# Antibody Fv designs against a RelE/ParE family toxin

The target was a bacterial RelE/ParE family toxin from a type II toxin-antitoxin system.

Target sequence: MSYRIEWLRSAVRELNALPVPVAMRIGEAVGRLAEKPRPSGCKKLTGHKDLWRIRIGNYRVIYFIGDAIKLVRIEKVSDRKDAYR

Starting Fv, with heavy chain (HC) and light chain (LC) each numbered sequentially: VH: QVQLTESGPGLVAPSQSLSITCTVSGFLLSAYHIHWVRQPPGKGLEWLVVIILTGNTYYNSALKSRLSISKDNSKSQVFLKMNSLQTDDTAMYYCARILPGGYWGQGTTLTVSS VL: DIELTQSPATLSVTPGDSVSLSCRASQSIDDYLHWYQQKSHESPRLLIKYATTLLSGIPSRFSGSGSGTDFTLSINSVETEDFGMYFCQQFYGTSSTFGGGTKLEIK

All structures and binding effects described here came from computation rather than experiment.

## HC L53R and T54S

This pair of CDR-H2 changes scored far below the starting design, the initial baseline. HC Leu53 had packed against target Trp7 and Gly27, and HC Thr54 against Trp7 and Val12. The variant could not be placed reliably on the target. A charged arginine and a smaller serine probably suited this nonpolar patch poorly, though their effects were not separated.

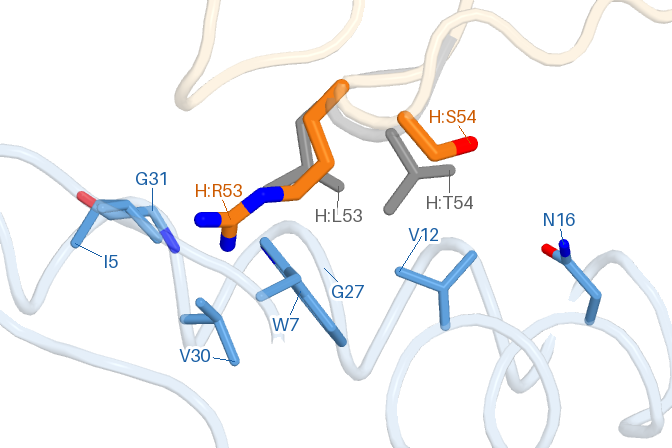
HC L53R and T54S overlaid on the baseline pose near target Trp7, Val12 and Gly27, with old side chains gray, new ones orange and target residues blue. Each close-up shows one of several predicted models, with close polar atoms joined by dashes; the discussion ignores those that don't recur across predictions.

## LC T94E

LC T94E was predicted to be helpful and was kept in the baseline. In CDR-L3, Thr94 had made no consistent target contact, whereas the glutamate lay against target Val20. No salt bridge appeared, so the benefit may have come from the longer side chain's methylene groups reaching the valine.

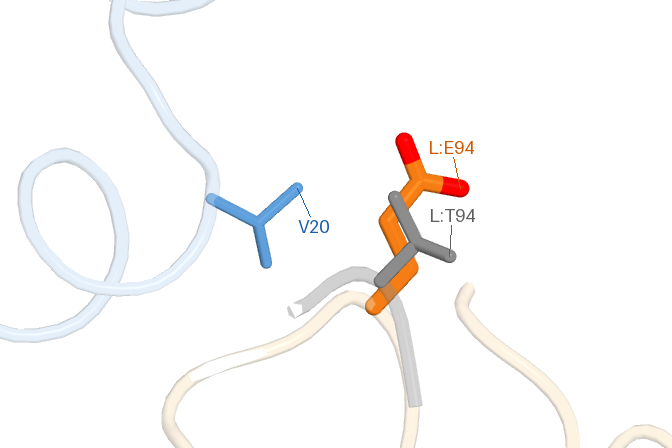
LC T94E beside target Val20.

## HC L99P

HC L99P, in CDR-H3, was predicted to be very damaging. Proline packed against target Glu28 as leucine had, and Glu28 also gained packing from HC Pro100 and a salt bridge with LC Lys49. These contacts did not explain the loss. Consecutive prolines may have restricted the short loop's backbone unfavorably.

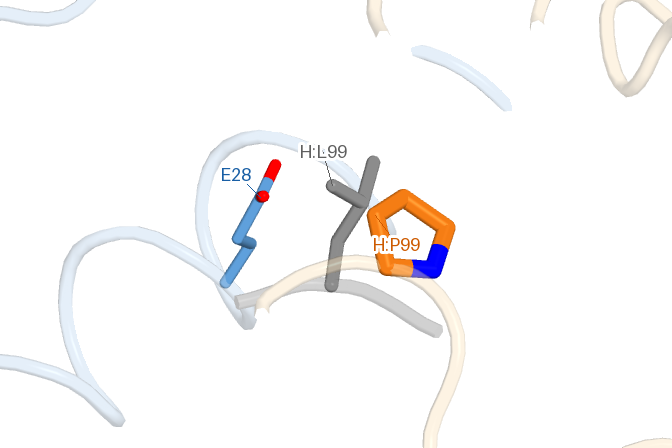
HC L99P beside target Glu28.

## HC Y32H and L53Y

Together, HC Y32H and L53Y scored far below the baseline. In CDR-H1, Tyr32 had packed on target Gly31 and hydrogen-bonded to its backbone, but the shorter histidine held no lasting contact. HC Tyr53 retained leucine's contacts with target Trp7 and Gly27 and added Leu15.

Elsewhere, HC Pro100 met target Glu28, while HC His33 lost Gly27 and HC Thr54 lost Trp7. Either the missing hydrogen bond or crowding by the new ring could have been responsible.

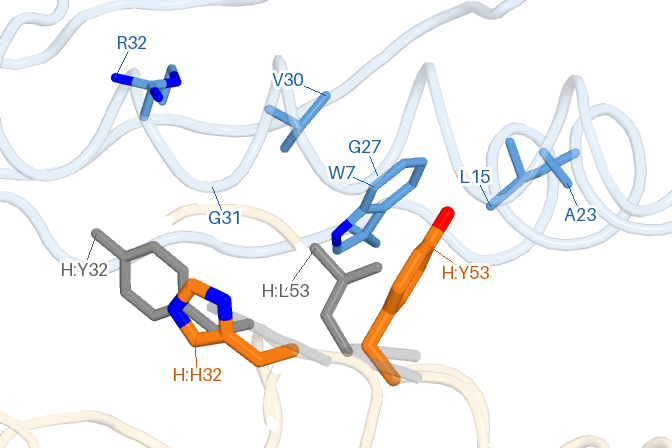
HC Y32H and L53Y with target Trp7, Leu15, Gly27 and Gly31.

## HC P100T

The CDR-H3 change HC P100T was predicted to be advantageous and was carried forward. Proline had rested against target Arg32, whereas threonine packed on Glu28, one helical turn away. LC Tyr50 also gained packing on Glu28. Removing the proline ring may have let the loop settle more closely around this glutamate.

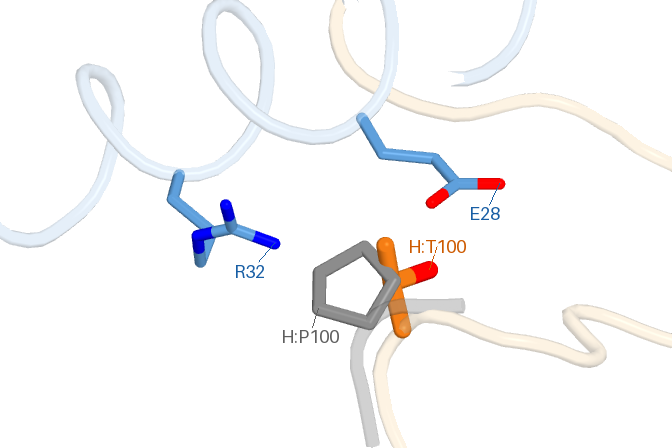
HC P100T with target Glu28 and Arg32.

## HC L53Y and LC Y92R

Combining HC L53Y with LC Y92R was predicted to be very harmful. HC Leu53 had packed against target Trp7, Gly27 and Val30, but tyrosine only grazed Leu15. In CDR-L3, LC Tyr92 had brushed target Pro21, and arginine made similarly faint contact with Pro19, Pro21 and Val22.

HC Ile52 gained target Met24, but HC His33 lost Gly27, and HC Thr54 lost Trp7 and Val12. Both variants carrying HC Tyr53 thus disturbed the same neighbors, suggesting that the ring was too bulky, although it was never tested alone.

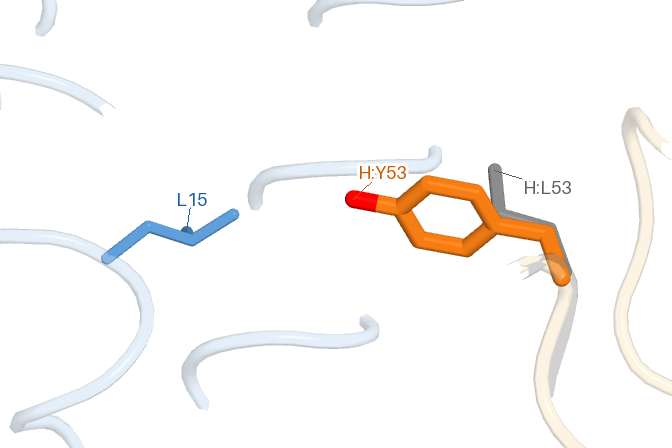
HC L53Y near target Leu15, with the baseline Fv overlaid on the variant's pose.

## HC H33L

On its own, HC H33L scored far below the baseline. This CDR-H1 histidine had packed on target Met24 and Gly27 and hydrogen-bonded to the Met24 backbone. Leucine kept the packing and added Glu28, but its side chain could not form the hydrogen bond. LC Tyr50 also lost its packing on Glu28. The polar link to the helix backbone appeared to matter more than added hydrophobic surface.

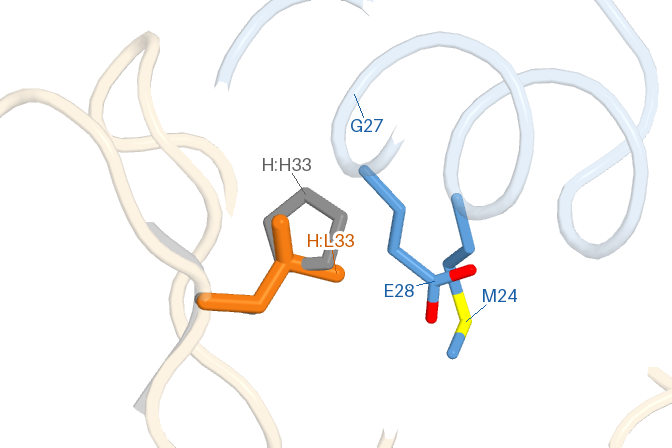
HC H33L with target Met24, Gly27 and Glu28.

## LC Y50W

A large penalty was predicted for LC Y50W, in CDR-L2. Tyrosine had packed against target Arg25 and Glu28 and hydrogen-bonded to Glu28. Tryptophan preserved that bond and the Arg25 contact but no longer packed on Glu28, and LC Tyr32 lost its packing on Arg25. The larger indole may have disrupted the fit around both charged residues.

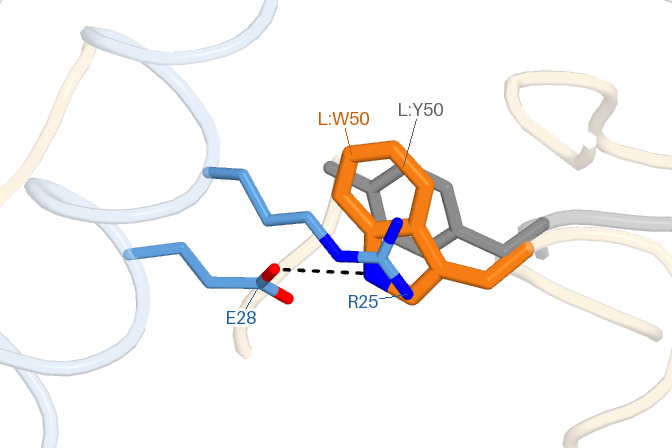
LC Y50W with target Arg25 and Glu28.

## HC T54I and LC F91G

The variant with HC T54I and LC F91G scored above the baseline and replaced it. HC Thr54 had contacted target Trp7 and Val12, while isoleucine packed on Trp7 and Leu15, bringing a fully nonpolar side chain to a nonpolar patch. In CDR-L3, LC Phe91 had packed on target Val20 and Met24, whereas glycine only skimmed Pro21.

Elsewhere, HC Tyr32 gained packing on target Gly31, HC His33 on Glu28 and HC Ile52 on Met24. Removing the phenyl ring may have let the helix sit closer to the heavy chain, but neither change could be credited individually.

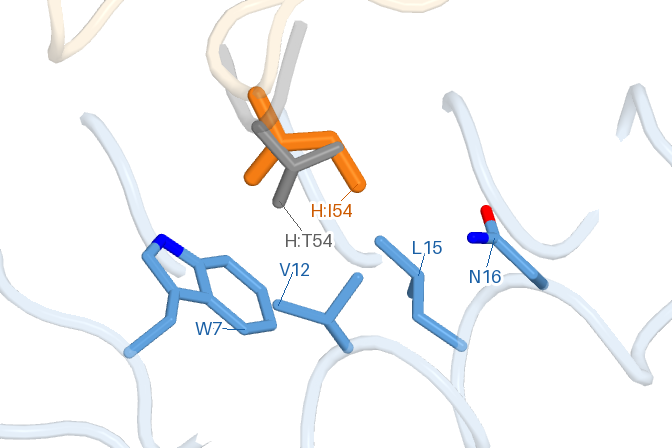
HC T54I with target Trp7, Val12, Leu15 and Asn16.

## LC D31M and Y50G

LC D31M with Y50G was predicted to be severely damaging. In CDR-L1, Asp31 had formed a salt bridge with target Arg25, while LC Tyr50 had packed on Arg25 and hydrogen-bonded to Glu28. The variant yielded no trustworthy binding geometry. Methionine has no charge and glycine no side chain, so the pair probably removed much of the support for this charged patch.

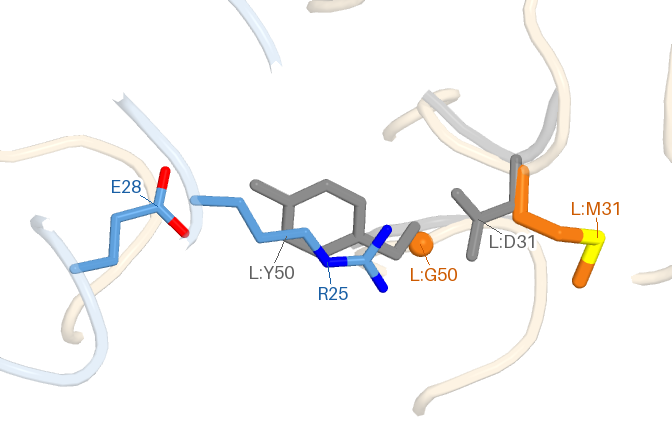
LC D31M and Y50G overlaid on the baseline pose near target Arg25 and Glu28.

## HC H33F and V50M

With HC H33F and V50M, the Fv scored far below the baseline. HC His33 had hydrogen-bonded to the target Met24 backbone and packed on Met24, Gly27 and Glu28. HC Val50, in CDR-H2, had also packed on Met24. The variant's position on the target was too uncertain to assign contacts. Phenylalanine, like leucine earlier, could not supply the hydrogen bond, and the longer methionine may have added crowding.

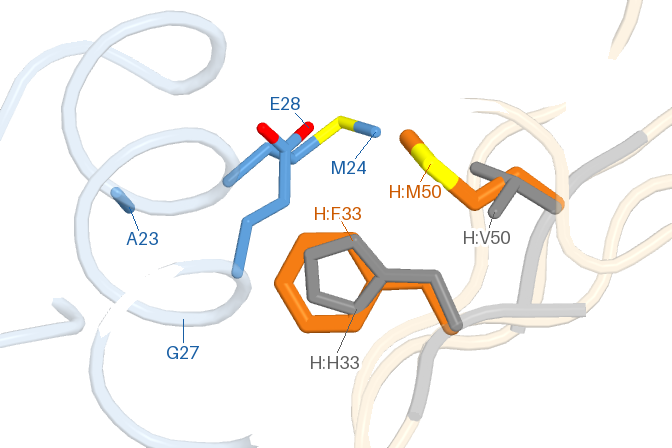
HC H33F and V50M overlaid on the baseline pose near target Met24, Gly27 and Glu28.

## HC Y58Q and L99P

Pairing HC Y58Q with L99P was predicted to be highly harmful. Glutamine at CDR-H2 position 58 still packed on target Val20, and HC Pro99 still packed on Glu28, although HC Tyr32 lost Gly31. Since L99P alone had fared very poorly in an earlier baseline, it might have accounted for this result, leaving the effect of glutamine unclear.

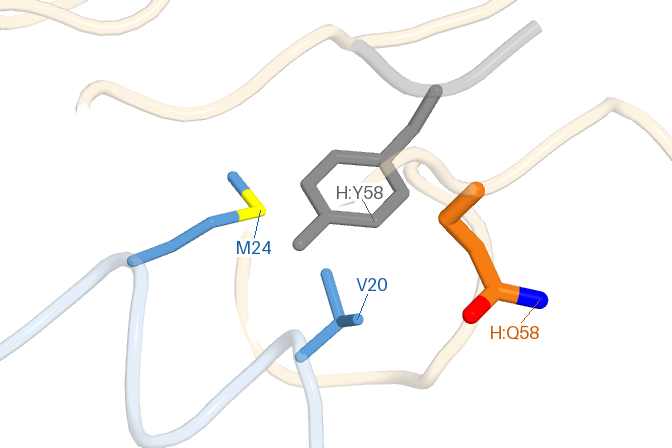
HC Y58Q with target Val20 and Met24.

## HC I52V and Y58H

The CDR-H2 pair HC I52V and Y58H scored below the baseline. Valine kept isoleucine's contact with target Met24, and histidine kept tyrosine's contact with Val20, but HC Leu53 lost Trp7. Both replacements were smaller and may have filled this nonpolar region less completely. Their separate contributions remained unknown.

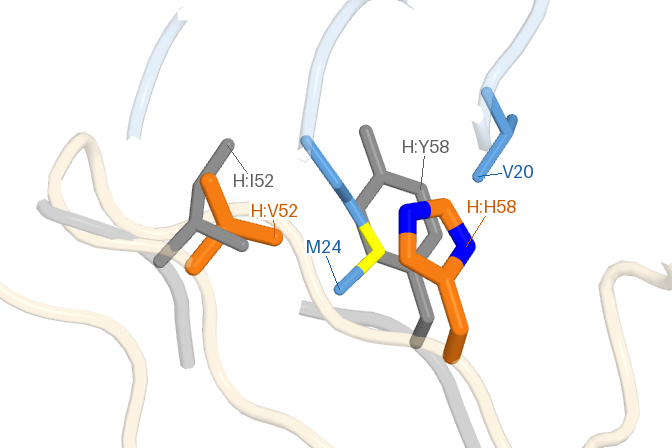
HC I52V and Y58H with target Val20 and Met24.

## HC Y58F

HC Y58F was predicted to be harmless, scoring about level with the baseline, which retained tyrosine. Phenylalanine packed on target Val20 just as tyrosine had. This suggested that the ring provided the useful contact and that the hydroxyl contributed little.

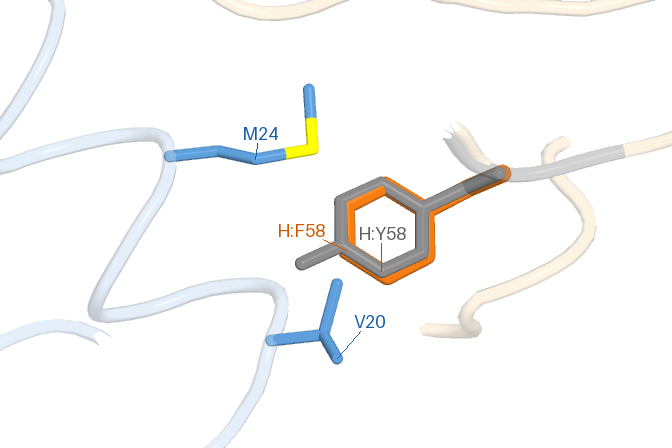
HC Y58F with target Val20 and Met24.

## LC D31E

LC D31E was predicted to be tolerated, with no clear gain, and was not adopted. Glutamate preserved aspartate's salt bridge with target Arg25. HC His33 lost its packing on Glu28 and LC Tyr32 its packing on Arg25, without an evident net cost. The flexible arginine apparently accommodated either length of acidic side chain.

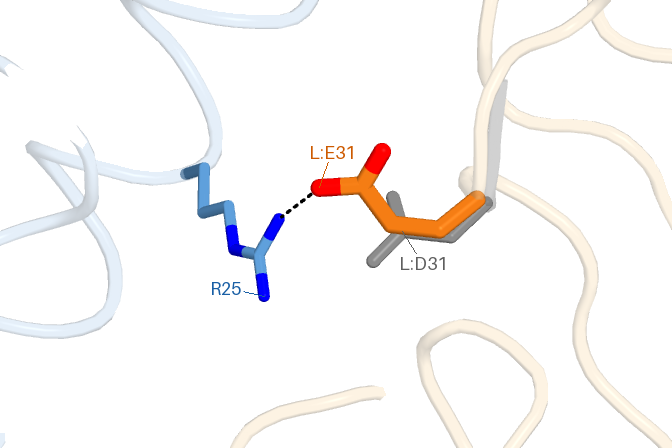
LC D31E beside target Arg25.

## LC Y50S and Y92W

The combination of LC Y50S and Y92W scored far below the baseline. Serine hydrogen-bonded to target Arg25 but lacked tyrosine's packing on that residue and its hydrogen bond to Glu28. LC Trp92 packed on target Pro21, which tyrosine had only brushed. The losses at LC position 50 were the likelier cause, given the other substitutions there, but this was not isolated.

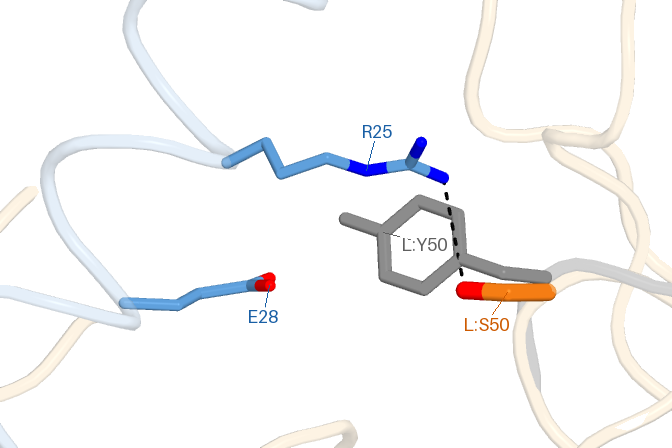
LC Y50S with target Arg25 and Glu28.

## Final design

The best design carried HC T54I and P100T with LC F91G and T94E. It scored far above the starting Fv, and its interface was predicted with confidence.

Final sequence: VH: QVQLTESGPGLVAPSQSLSITCTVSGFLLSAYHIHWVRQPPGKGLEWLVVIILIGNTYYNSALKSRLSISKDNSKSQVFLKMNSLQTDDTAMYYCARILTGGYWGQGTTLTVSS VL: DIELTQSPATLSVTPGDSVSLSCRASQSIDDYLHWYQQKSHESPRLLIKYATTLLSGIPSRFSGSGSGTDFTLSINSVETEDFGMYFCQQGYGESSTFGGGTKLEIK

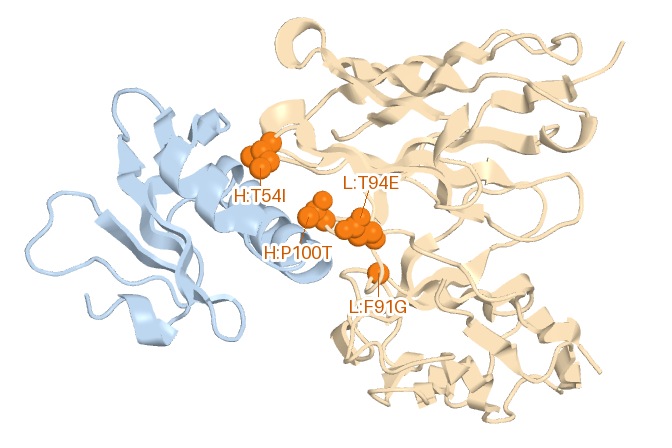
The whole final complex, with the target pale blue, the Fv pale orange and side chains differing from the start shown as orange spheres.

## What the predictions favored

The modelled interface centered on the target helix bearing Val20, Met24, Arg25, Gly27 and Glu28. The predictions favored histidine at HC 33, hydrogen-bonded to the Met24 backbone, and tyrosine at LC 50, spanning Arg25 and Glu28. Either acidic residue at LC 31 could pair with Arg25. In CDR-H3, leucine at HC 99 and threonine at HC 100 were preferred against Glu28.

The nonpolar surface suited medium-sized aliphatic side chains: HC Leu53 and Ile54 around target Trp7 and Leu15, and HC Val50 and Ile52 against Met24. Target Val20 accepted tyrosine or phenylalanine at HC 58 and favored glutamate over threonine at LC 94. Glycine at LC 91 was favored in combination with HC Ile54. HC Tyr32 on target Gly31 was retained, as were the untested contacts of HC Leu28 with Ser2, HC Asn56 with Asn16, and LC Tyr32 with Pro21 and Arg25.

The clearest things to avoid were proline at HC 99, leucine at HC 33 and tryptophan at LC 50. Evidence from paired changes also argued against phenylalanine at HC 33, arginine or tyrosine at HC 53, and small residues at LC 50.